Minibinder design against Darcynin 1

The target is Darcynin 1 from Pseudomonadota.

Target sequence: MSQRHTFFMMLRSAADWLKLGRAERQRFLAEQVRPVFARYPAVTMRFYDAEAFSGRCTDIAVFETTDLKAYTFLIDGLRDTPFFSHPYFEVLDIVPAVEEGYVAYDRAHGVSADGAGGD

Starting binder sequence: MMTREELLEGIAALYPEIREYLLSSDADSPEAWAAFFGAQKVVFTGGKGFSVEFLRRVYERAKRVRDAMRAAQ

This is the structural model for those sequences.
């Protein structure tokens, strides 16, 4: 299975994160968080500000990889930083997903482009 | 009948076992990865926002995977 896996992590910023000044937040991210991501380049992450749109979460982190073991190591590394251990962010949910999983299913079962169904 | 607290404790105990199995050299099992993702979600959230029924399904799948990997040893 060479599928790309996507993890939608819903986050709520903790009170202690909100108390940090901008320079303190930037220093923390540069010194303690970015090095963890640098160790596992097989995993990309995009961080979205969701507070204006969601009553459920303040932020969404989207992780993508074809290397699930690298994902587990990245998550272990992040748990060891104050990002999760203090915490500065509370994890509300993690939704694992596979991009267009039906395409892989169709390929495995011989579904053709001319509309013939496959099981 | 397991309570919510017992299910959370059970899932927390099973999560590291399944993770260790998946990190072994030959663990390439979709069922084990599914058990891992369900358990990871529960552990990281503390089970918040999930029904007892959902927690029970996560626990049962994780336990089935753990039992299967022990039987293969």
């Amino acid at each position: 299975m060479s599928q790309r896996h996507t993890f939608f992590m819903m986050l709520r910023s903790a009170a202690d994160w909100l108390k940090l000044g901008r320079a303190e937040r930037q220093r923390f991210l540069a010194e303690q968080v970015r090095p963890v991501f640098a160790r596992y380049p097989a995993v990309t992450m995009r961080f979205y500000d969701a507070e204006a749109f969601s009553g459920r979460c303040t932020d969404i982190a989207v992780f993508e990889t074809t290397d699930l073991k690298a994902y587990t190591f990245l998550i272990d590394g992040l748990r060891d930083t104050p990002f999760f251990s203090h915490p500065y962010f509370e994890v509300l949910d993690i939704v694992p997903a596979v991009e267009e999983g039906y395409v892989a299913y169709d390929r495995a079962h011989g579904v053709s482009a001319d509309g013939a169904g496959g099981d | 009948m397991m309570t919510r607290e017992e299910l959370l404790e059970g899932i927390a105990a099973l999560y590291p076992e399944i993770r260790e199995y998946l990190l072994s050299s030959d663990a390439d099992s979709p069922e084990a990865w599914a058990a891992f993702f369900g358990a990871q979600k529960v552990v990281f959230t503390g089970g918040k926002g999930f029904s007892v029924e959902f927690l029970r399904r996560v626990y049962e799948r994780a336990k089935r995977v753990r039992d299967a990997m022990r039987a293969a040893q």

All structures and all effects of sequence changes described here are computed predictions, not measurements.

Trial 1. Ser25Thr/Lys48Gly changes two loop residues of the binder: Ser25 grazes target Lys69, and Lys48 forms a salt bridge with target Glu90. With both in place, the binder is predicted to bind better, and it becomes the running best. Thr25 makes a backbone hydrogen bond to Lys69, binder Asp26 gains a salt bridge to the same lysine, and binder Leu23 now rests on target Thr72. The Glu90 bridge disappears, as do binder Gln40's contacts with target Tyr71 and Ile94. A firmer hold around Lys69 may outweigh these losses, but neither replacement can be credited alone.

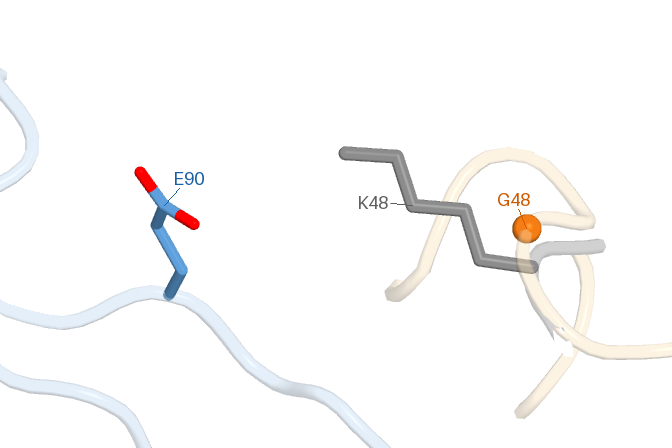
Lys48Gly near target Glu90, with the old side chain in gray, the new residue in orange and target residues in blue. Here and below, any dashes link polar atoms that lie close in one sampled model; the text counts only contacts that most of the models share.

Trial 2. Thr25Asn alters the loop residue that has a backbone hydrogen bond to target Lys69. The binder bearing it is expected to engage the target far less tightly than the running best does. No reliable bound arrangement emerges. Threonine branches close to the backbone and asparagine does not, so the replacement may change the shape of the loop.

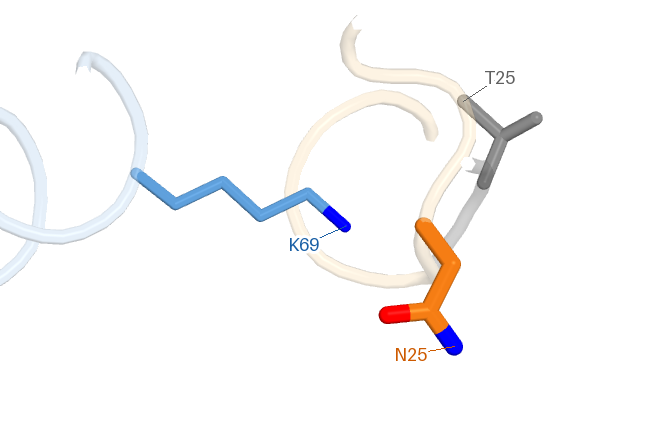
Thr25Asn beside target Lys69, with the variant overlaid on the earlier design's pose.

Trial 3. Arg19Tyr, in the binder's first helix, replaces an arginine that forms a salt bridge with target Asp76. Predicted affinity falls far below that of the running best. Tyr19 lies against target Thr72 and Asp76 and hydrogen bonds to the aspartate, while binder Asp26 loses its bridge to target Lys69. A neutral ring is probably a poor substitute for a positive charge opposite this carboxylate.

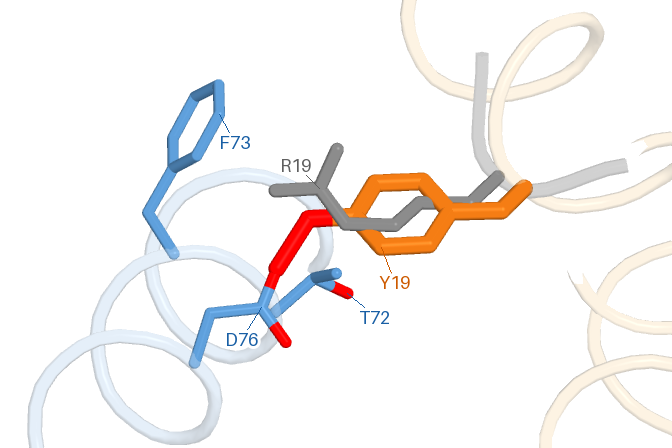
Arg19Tyr with target Thr72, Phe73 and Asp76.

Trial 4. Thr25Val/Phe44Gly combines a loop change next to target Lys69 with one in the binder's second helix, where Phe44 sits against target Ile75, Arg79, Val91 and Ile94. With these in place, modelled binding is much worse, and the binder cannot be placed with confidence. Glycine gives up a large nonpolar side chain and tends to weaken helices, while valine lacks threonine's hydroxyl. Either could contribute.

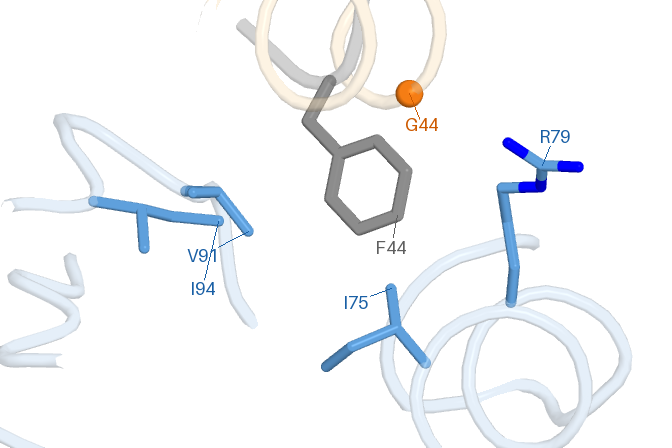
Phe44Gly with target Ile75, Arg79, Val91 and Ile94.

Trial 5. Phe44Met changes only the binder residue that meets target Ile75, Arg79, Val91 and Ile94. The resulting binder is predicted to engage the target more tightly and becomes the running best. Met44 keeps those partners and also reaches target Phe84. A flexible nonpolar chain may fit this patch between helix and strand more comfortably than a rigid ring.

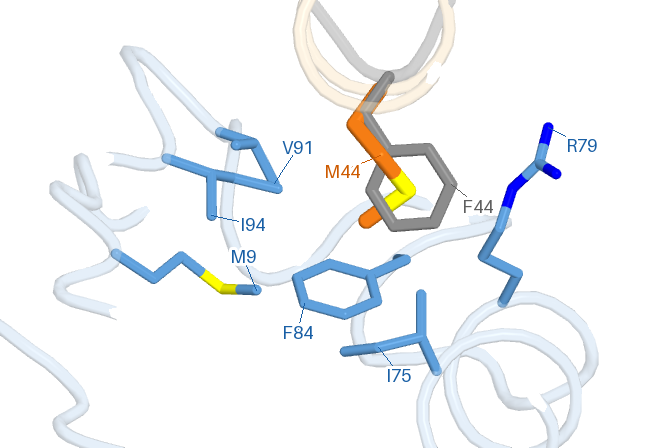
Phe44Met among target Met9, Ile75, Arg79, Phe84, Val91 and Ile94.

Trial 6. Phe37Asp, in the second helix, replaces a ring that nestles against target Phe7, Leu68 and Tyr71. Computed affinity drops sharply relative to the running best. Asp37 touches only target Pro96, and binder Leu23 loses its backbone hydrogen bond to target Lys69 and its contact with Thr72. The short, charged side chain probably leaves this hydrophobic surface uncovered and is costly to pull out of water.

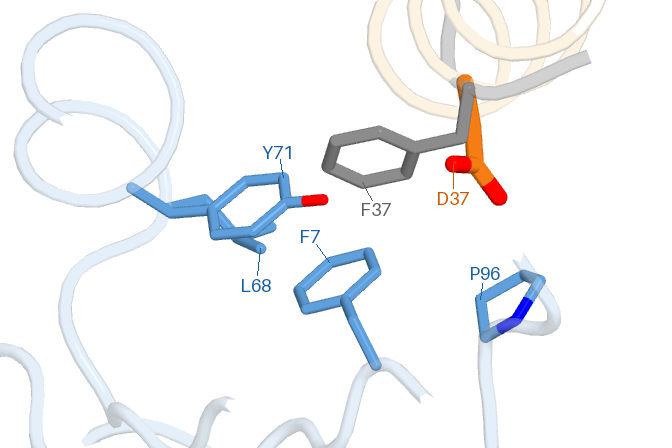
Phe37Asp with target Phe7, Leu68, Tyr71 and Pro96.

Trial 7. Tyr15Trp/Leu22Val alters two residues of the first helix: Tyr15 brushes target Asp76 and Arg79, and Leu22 only skims target Lys69. With this pair in place, the binder is expected to bind far worse. Its position on the target becomes uncertain. Such light contacts hardly explain the loss; the bulkier tryptophan or the helix-disfavoring valine might disturb the binder's own fold.

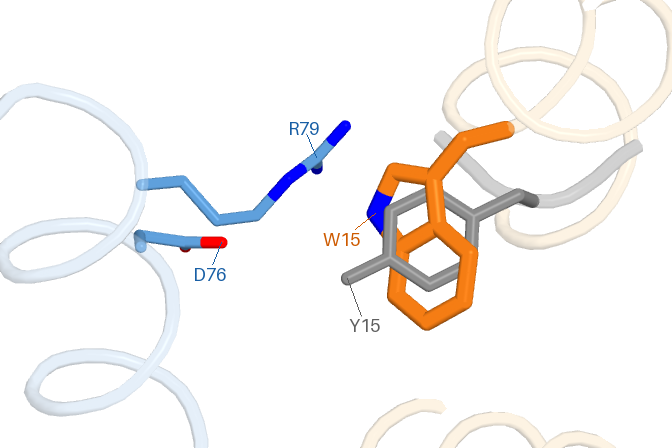
Tyr15Trp near target Asp76 and Arg79, with the variant superposed on the earlier design's pose.

Trial 8. Arg19Tyr/Trp33Tyr replaces the binder's salt-bridge partner for target Asp76 and a second-helix ring that lies on target Leu68 and Lys69. This binder is modelled as engaging the target much less tightly than the running best. Tyr19 behaves as in trial 3, and Tyr33 keeps the tryptophan's partners. Binder Leu23 comes away from target Lys69 and Thr72, with binder Leu22 taking over the backbone hydrogen bond. Arg19Tyr caused a large drop by itself, so little can be concluded about Trp33Tyr.

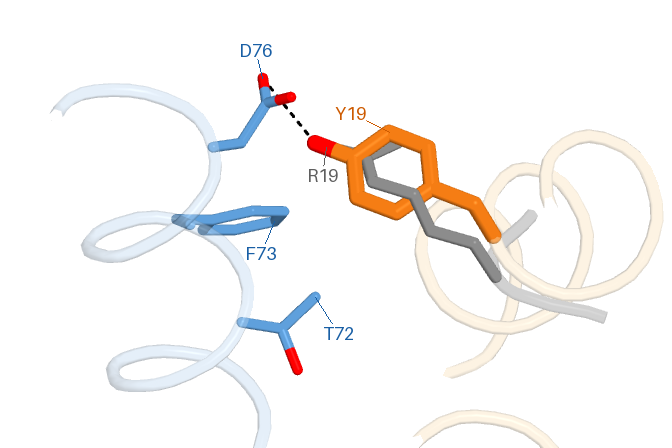
Arg19Tyr beside target Thr72, Phe73 and Asp76.

Trial 9. Leu23Phe enlarges a first-helix residue that contacts target Lys69, Thr72 and Phe73 and has a backbone hydrogen bond to Lys69. Predicted affinity roughly matches that of the running best, which keeps leucine. Phe23 covers the same residues without the hydrogen bond. This surface seems to accept either hydrophobic side chain, with no reward for extra size.

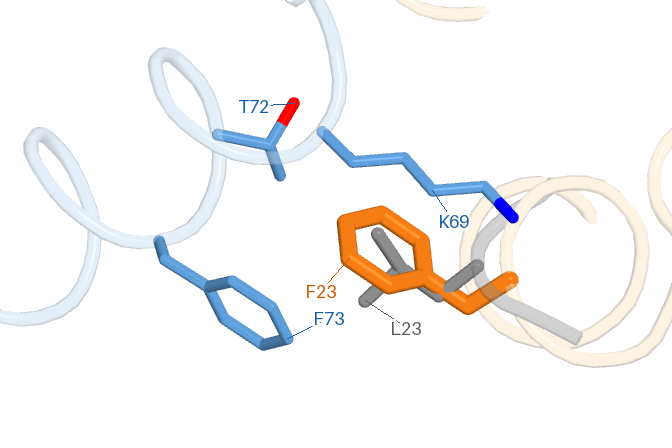
Leu23Phe against target Lys69, Thr72 and Phe73.

Trial 10. Leu23Phe/Phe37Leu repeats that change over target Lys69, Thr72 and Phe73 and shrinks the binder residue facing target Phe7, Leu68 and Tyr71. With both in place, predicted binding is far worse, and no dependable complex is obtained. Because Leu23Phe alone made little difference, suspicion falls on Phe37Leu, by itself or in combination. Taken with trial 6, this suggests that position 37 needs the breadth of a ring as well as nonpolar character.

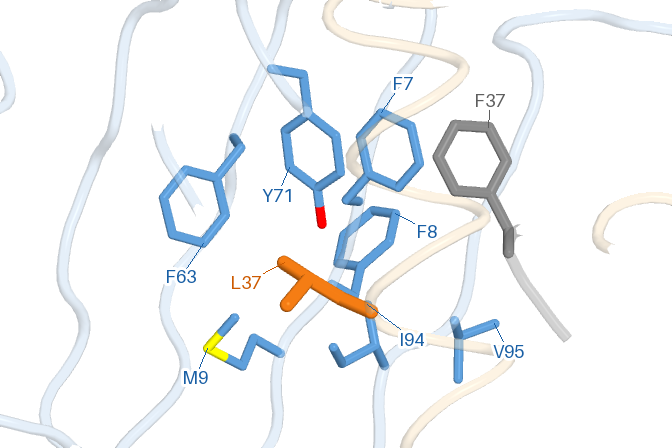
Phe37Leu, with the variant laid over the earlier design's pose, amid target Phe7, Phe8, Met9, Phe63, Tyr71, Ile94 and Val95.

Trial 11. Phe50Val shortens a binder loop residue that leans on target Asp93. The variant is expected to engage the target about as tightly as the running best and is not kept. Val50 has no lasting target contact, and binder Lys41 loses its packing and hydrogen bond with target Ile94. These contacts apparently add little.

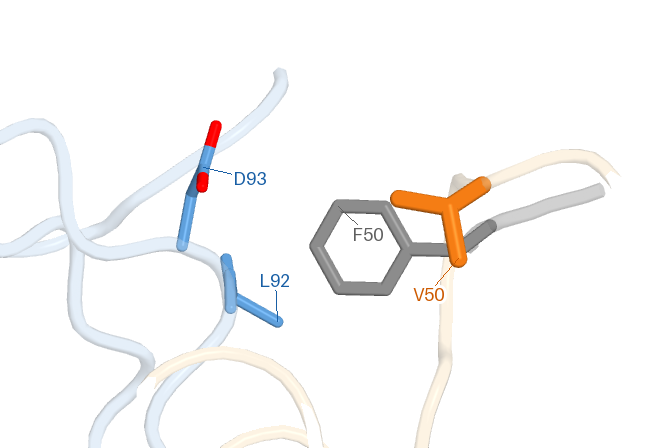
Phe50Val near target Leu92 and Asp93.

Trial 12. Thr45Ser removes a methyl group from a second-helix residue that presses on target Val91 and Leu92. Computed affinity rises, and the variant becomes the running best. Ser45 makes only glancing contact with those residues, so added contacts do not account for the gain. A smaller, unbranched side chain may let the helix settle more easily against the target strand.

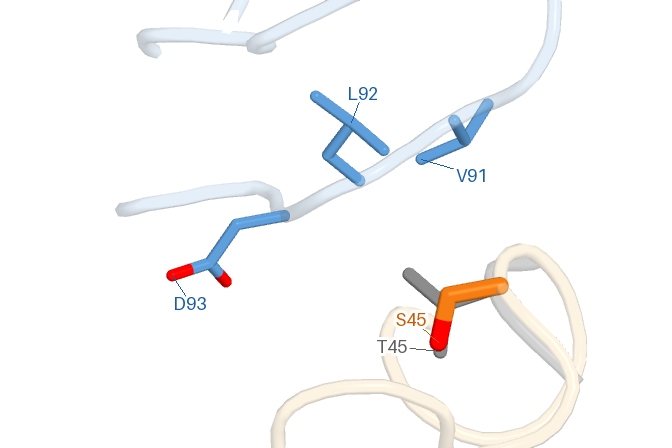
Thr45Ser alongside target Val91, Leu92 and Asp93.

Trial 13. Met69Ile lies in the binder's third helix, where the methionine has no regular contact with the target. With it in place, predicted binding is about the same, and the running best stands. Ile69 also stays clear of the target, so this looks like a tolerated nonpolar exchange outside the interface.

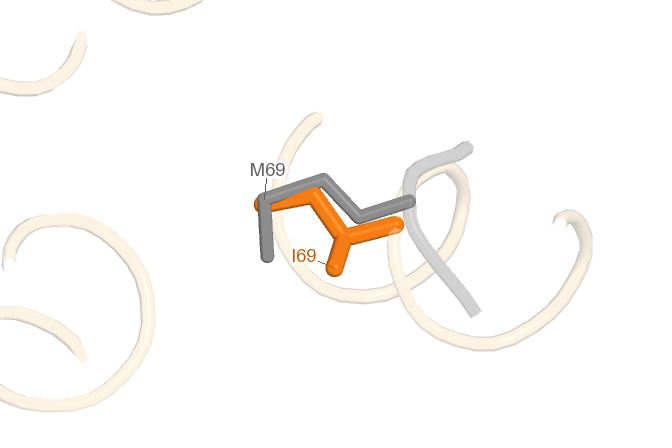
Met69Ile in the binder, with no target residue close enough to show.

Trial 14. Ala27Asp/Ala68Glu adds negative charges in a binder loop and the third helix, where neither alanine steadily touches the target. This binder is predicted to hold the target about as tightly as the running best and is set aside. Neither new side chain finds a target partner. Binder Asp26 loses its salt bridge to target Lys69, which suggests that the bridge is dispensable.

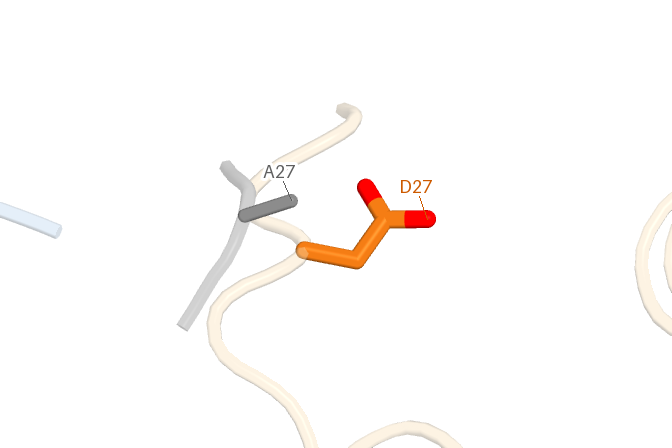
Ala27Asp, with no target residue near enough to draw.

Trial 15. Lys41Arg changes a second-helix residue that forms a salt bridge with target Asp93, packs against target Ile94 and hydrogen bonds to its backbone. Modelled affinity decreases relative to the running best. Arg41 keeps all of these interactions, binder Gln40 regains target Tyr71 and Ile94, and binder Arg19 picks up target Thr72. The contacts do not explain the decline, though the broader guanidinium group may fit the strand less well.

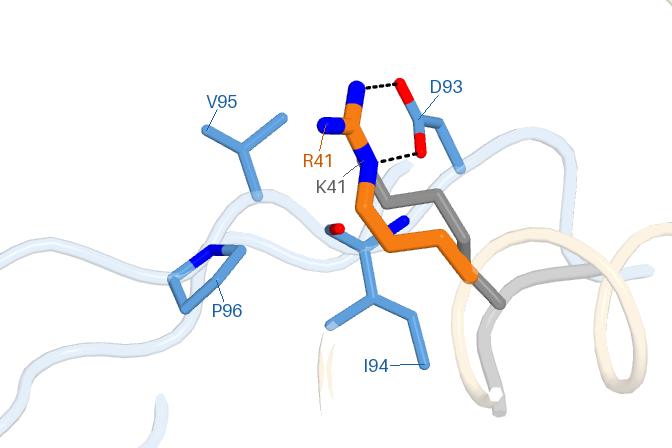
Lys41Arg with target Asp93, Ile94, Val95 and Pro96.

Trial 16. Ala39Leu enlarges a second-helix residue with no stable target contact. With it in place, the binder is expected to bind about equally well, so alanine stays. Leu39 does not engage the target either, which probably explains the tolerance. Elsewhere, binder Tyr15 gains a hydrogen bond to target Asp76 and binder Arg19 settles against Thr72 and Asp76, without evident benefit.

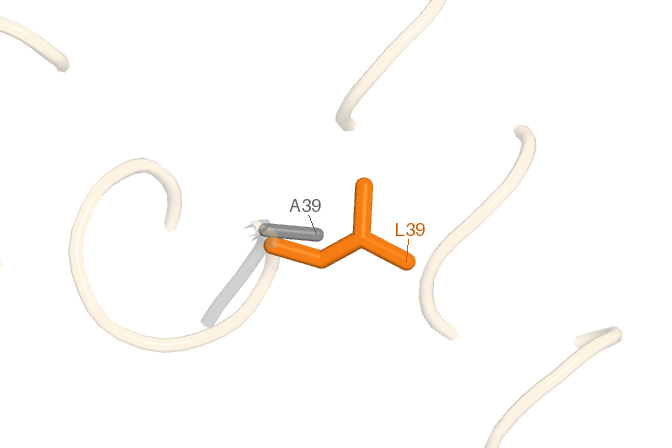
Ala39Leu, with no target residue close enough to appear.

Trial 17. Arg66Asp/Met69Ile changes two residues of the binder's third helix, neither in steady contact with the target. The variant is predicted to engage the target far less tightly than the running best, and no trustworthy binding mode is found. Met69Ile alone was tolerated, which points to Arg66Asp or the combination. Target contacts offer no explanation, but reversing a charge could destabilize the binder itself, and aspartate is a poor helix former.

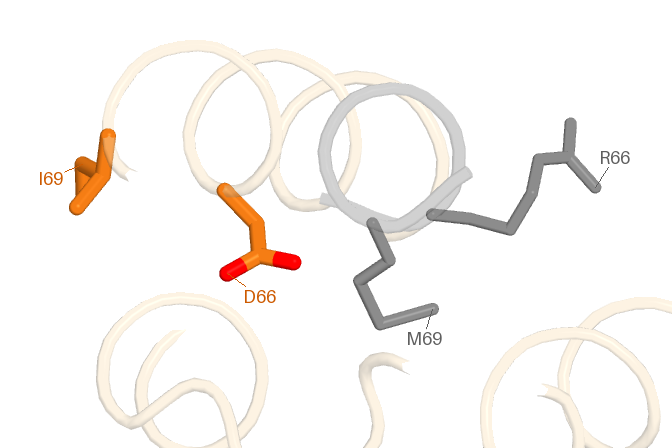
Arg66Asp/Met69Ile overlaid on the earlier design's pose, with no target residue near enough to show.

Trial 18. Arg19Gly removes the binder side chain that pairs with target Asp76. Predicted affinity decreases relative to the running best. Gly19 makes no persistent target contact and binder Leu23 loses its backbone hydrogen bond to target Lys69, although binder Gln40 regains target Tyr71 and Ile94. Tyrosine and glycine both give up the salt bridge and both fare worse, so the charge pair probably matters.

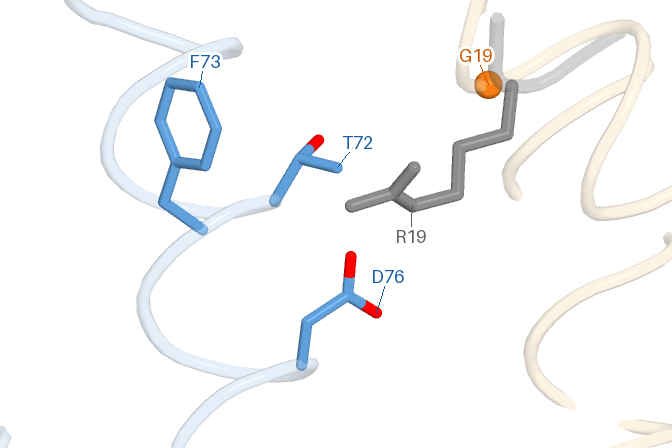
Arg19Gly with target Thr72, Phe73 and Asp76.

The best design overall comes from trial 12 and carries Ser25Thr/Phe44Met/Thr45Ser/Lys48Gly. It is predicted to bind far better than the starting design, with a confidently modelled interface.

Final binder sequence: MMTREELLEGIAALYPEIREYLLSTDADSPEAWAAFFGAQKVVMSGGGGFSVEFLRRVYERAKRVRDAMRAAQ

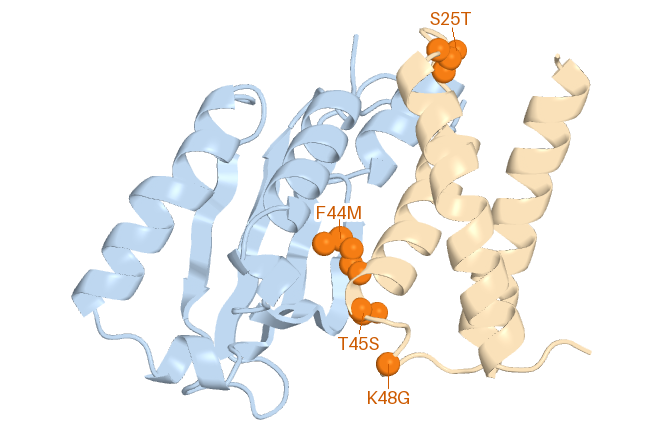
The whole final complex, with the target in pale blue, the binder in pale orange and side chains that differ from the start as orange spheres.

For this target, the predictions favor a nonpolar center on the binder's second helix. Position 37 does best with phenylalanine, covering target Phe7, Leu68, Tyr71 and Pro96. Position 44 prefers flexible methionine against target Ile75, Arg79, Phe84 and Val91, with a small serine next to it at 45. Binder Trp33 and Phe36 extend the packing over target Leu68, Lys69 and Thr72, though neither was tested alone.

Around that center, the predictions favor binder Arg19 opposite target Asp76, and lysine over arginine at 41 opposite target Asp93. Near target Lys69, they accept leucine or phenylalanine at 23 and favor threonine in the loop at 25. Binder Phe50 and the salt bridge from binder Asp26 appear optional. They argue against losing the charge at 19, a small or charged residue at 37, asparagine at 25 and probably aspartate at 66, even though that position makes no steady contact with the target.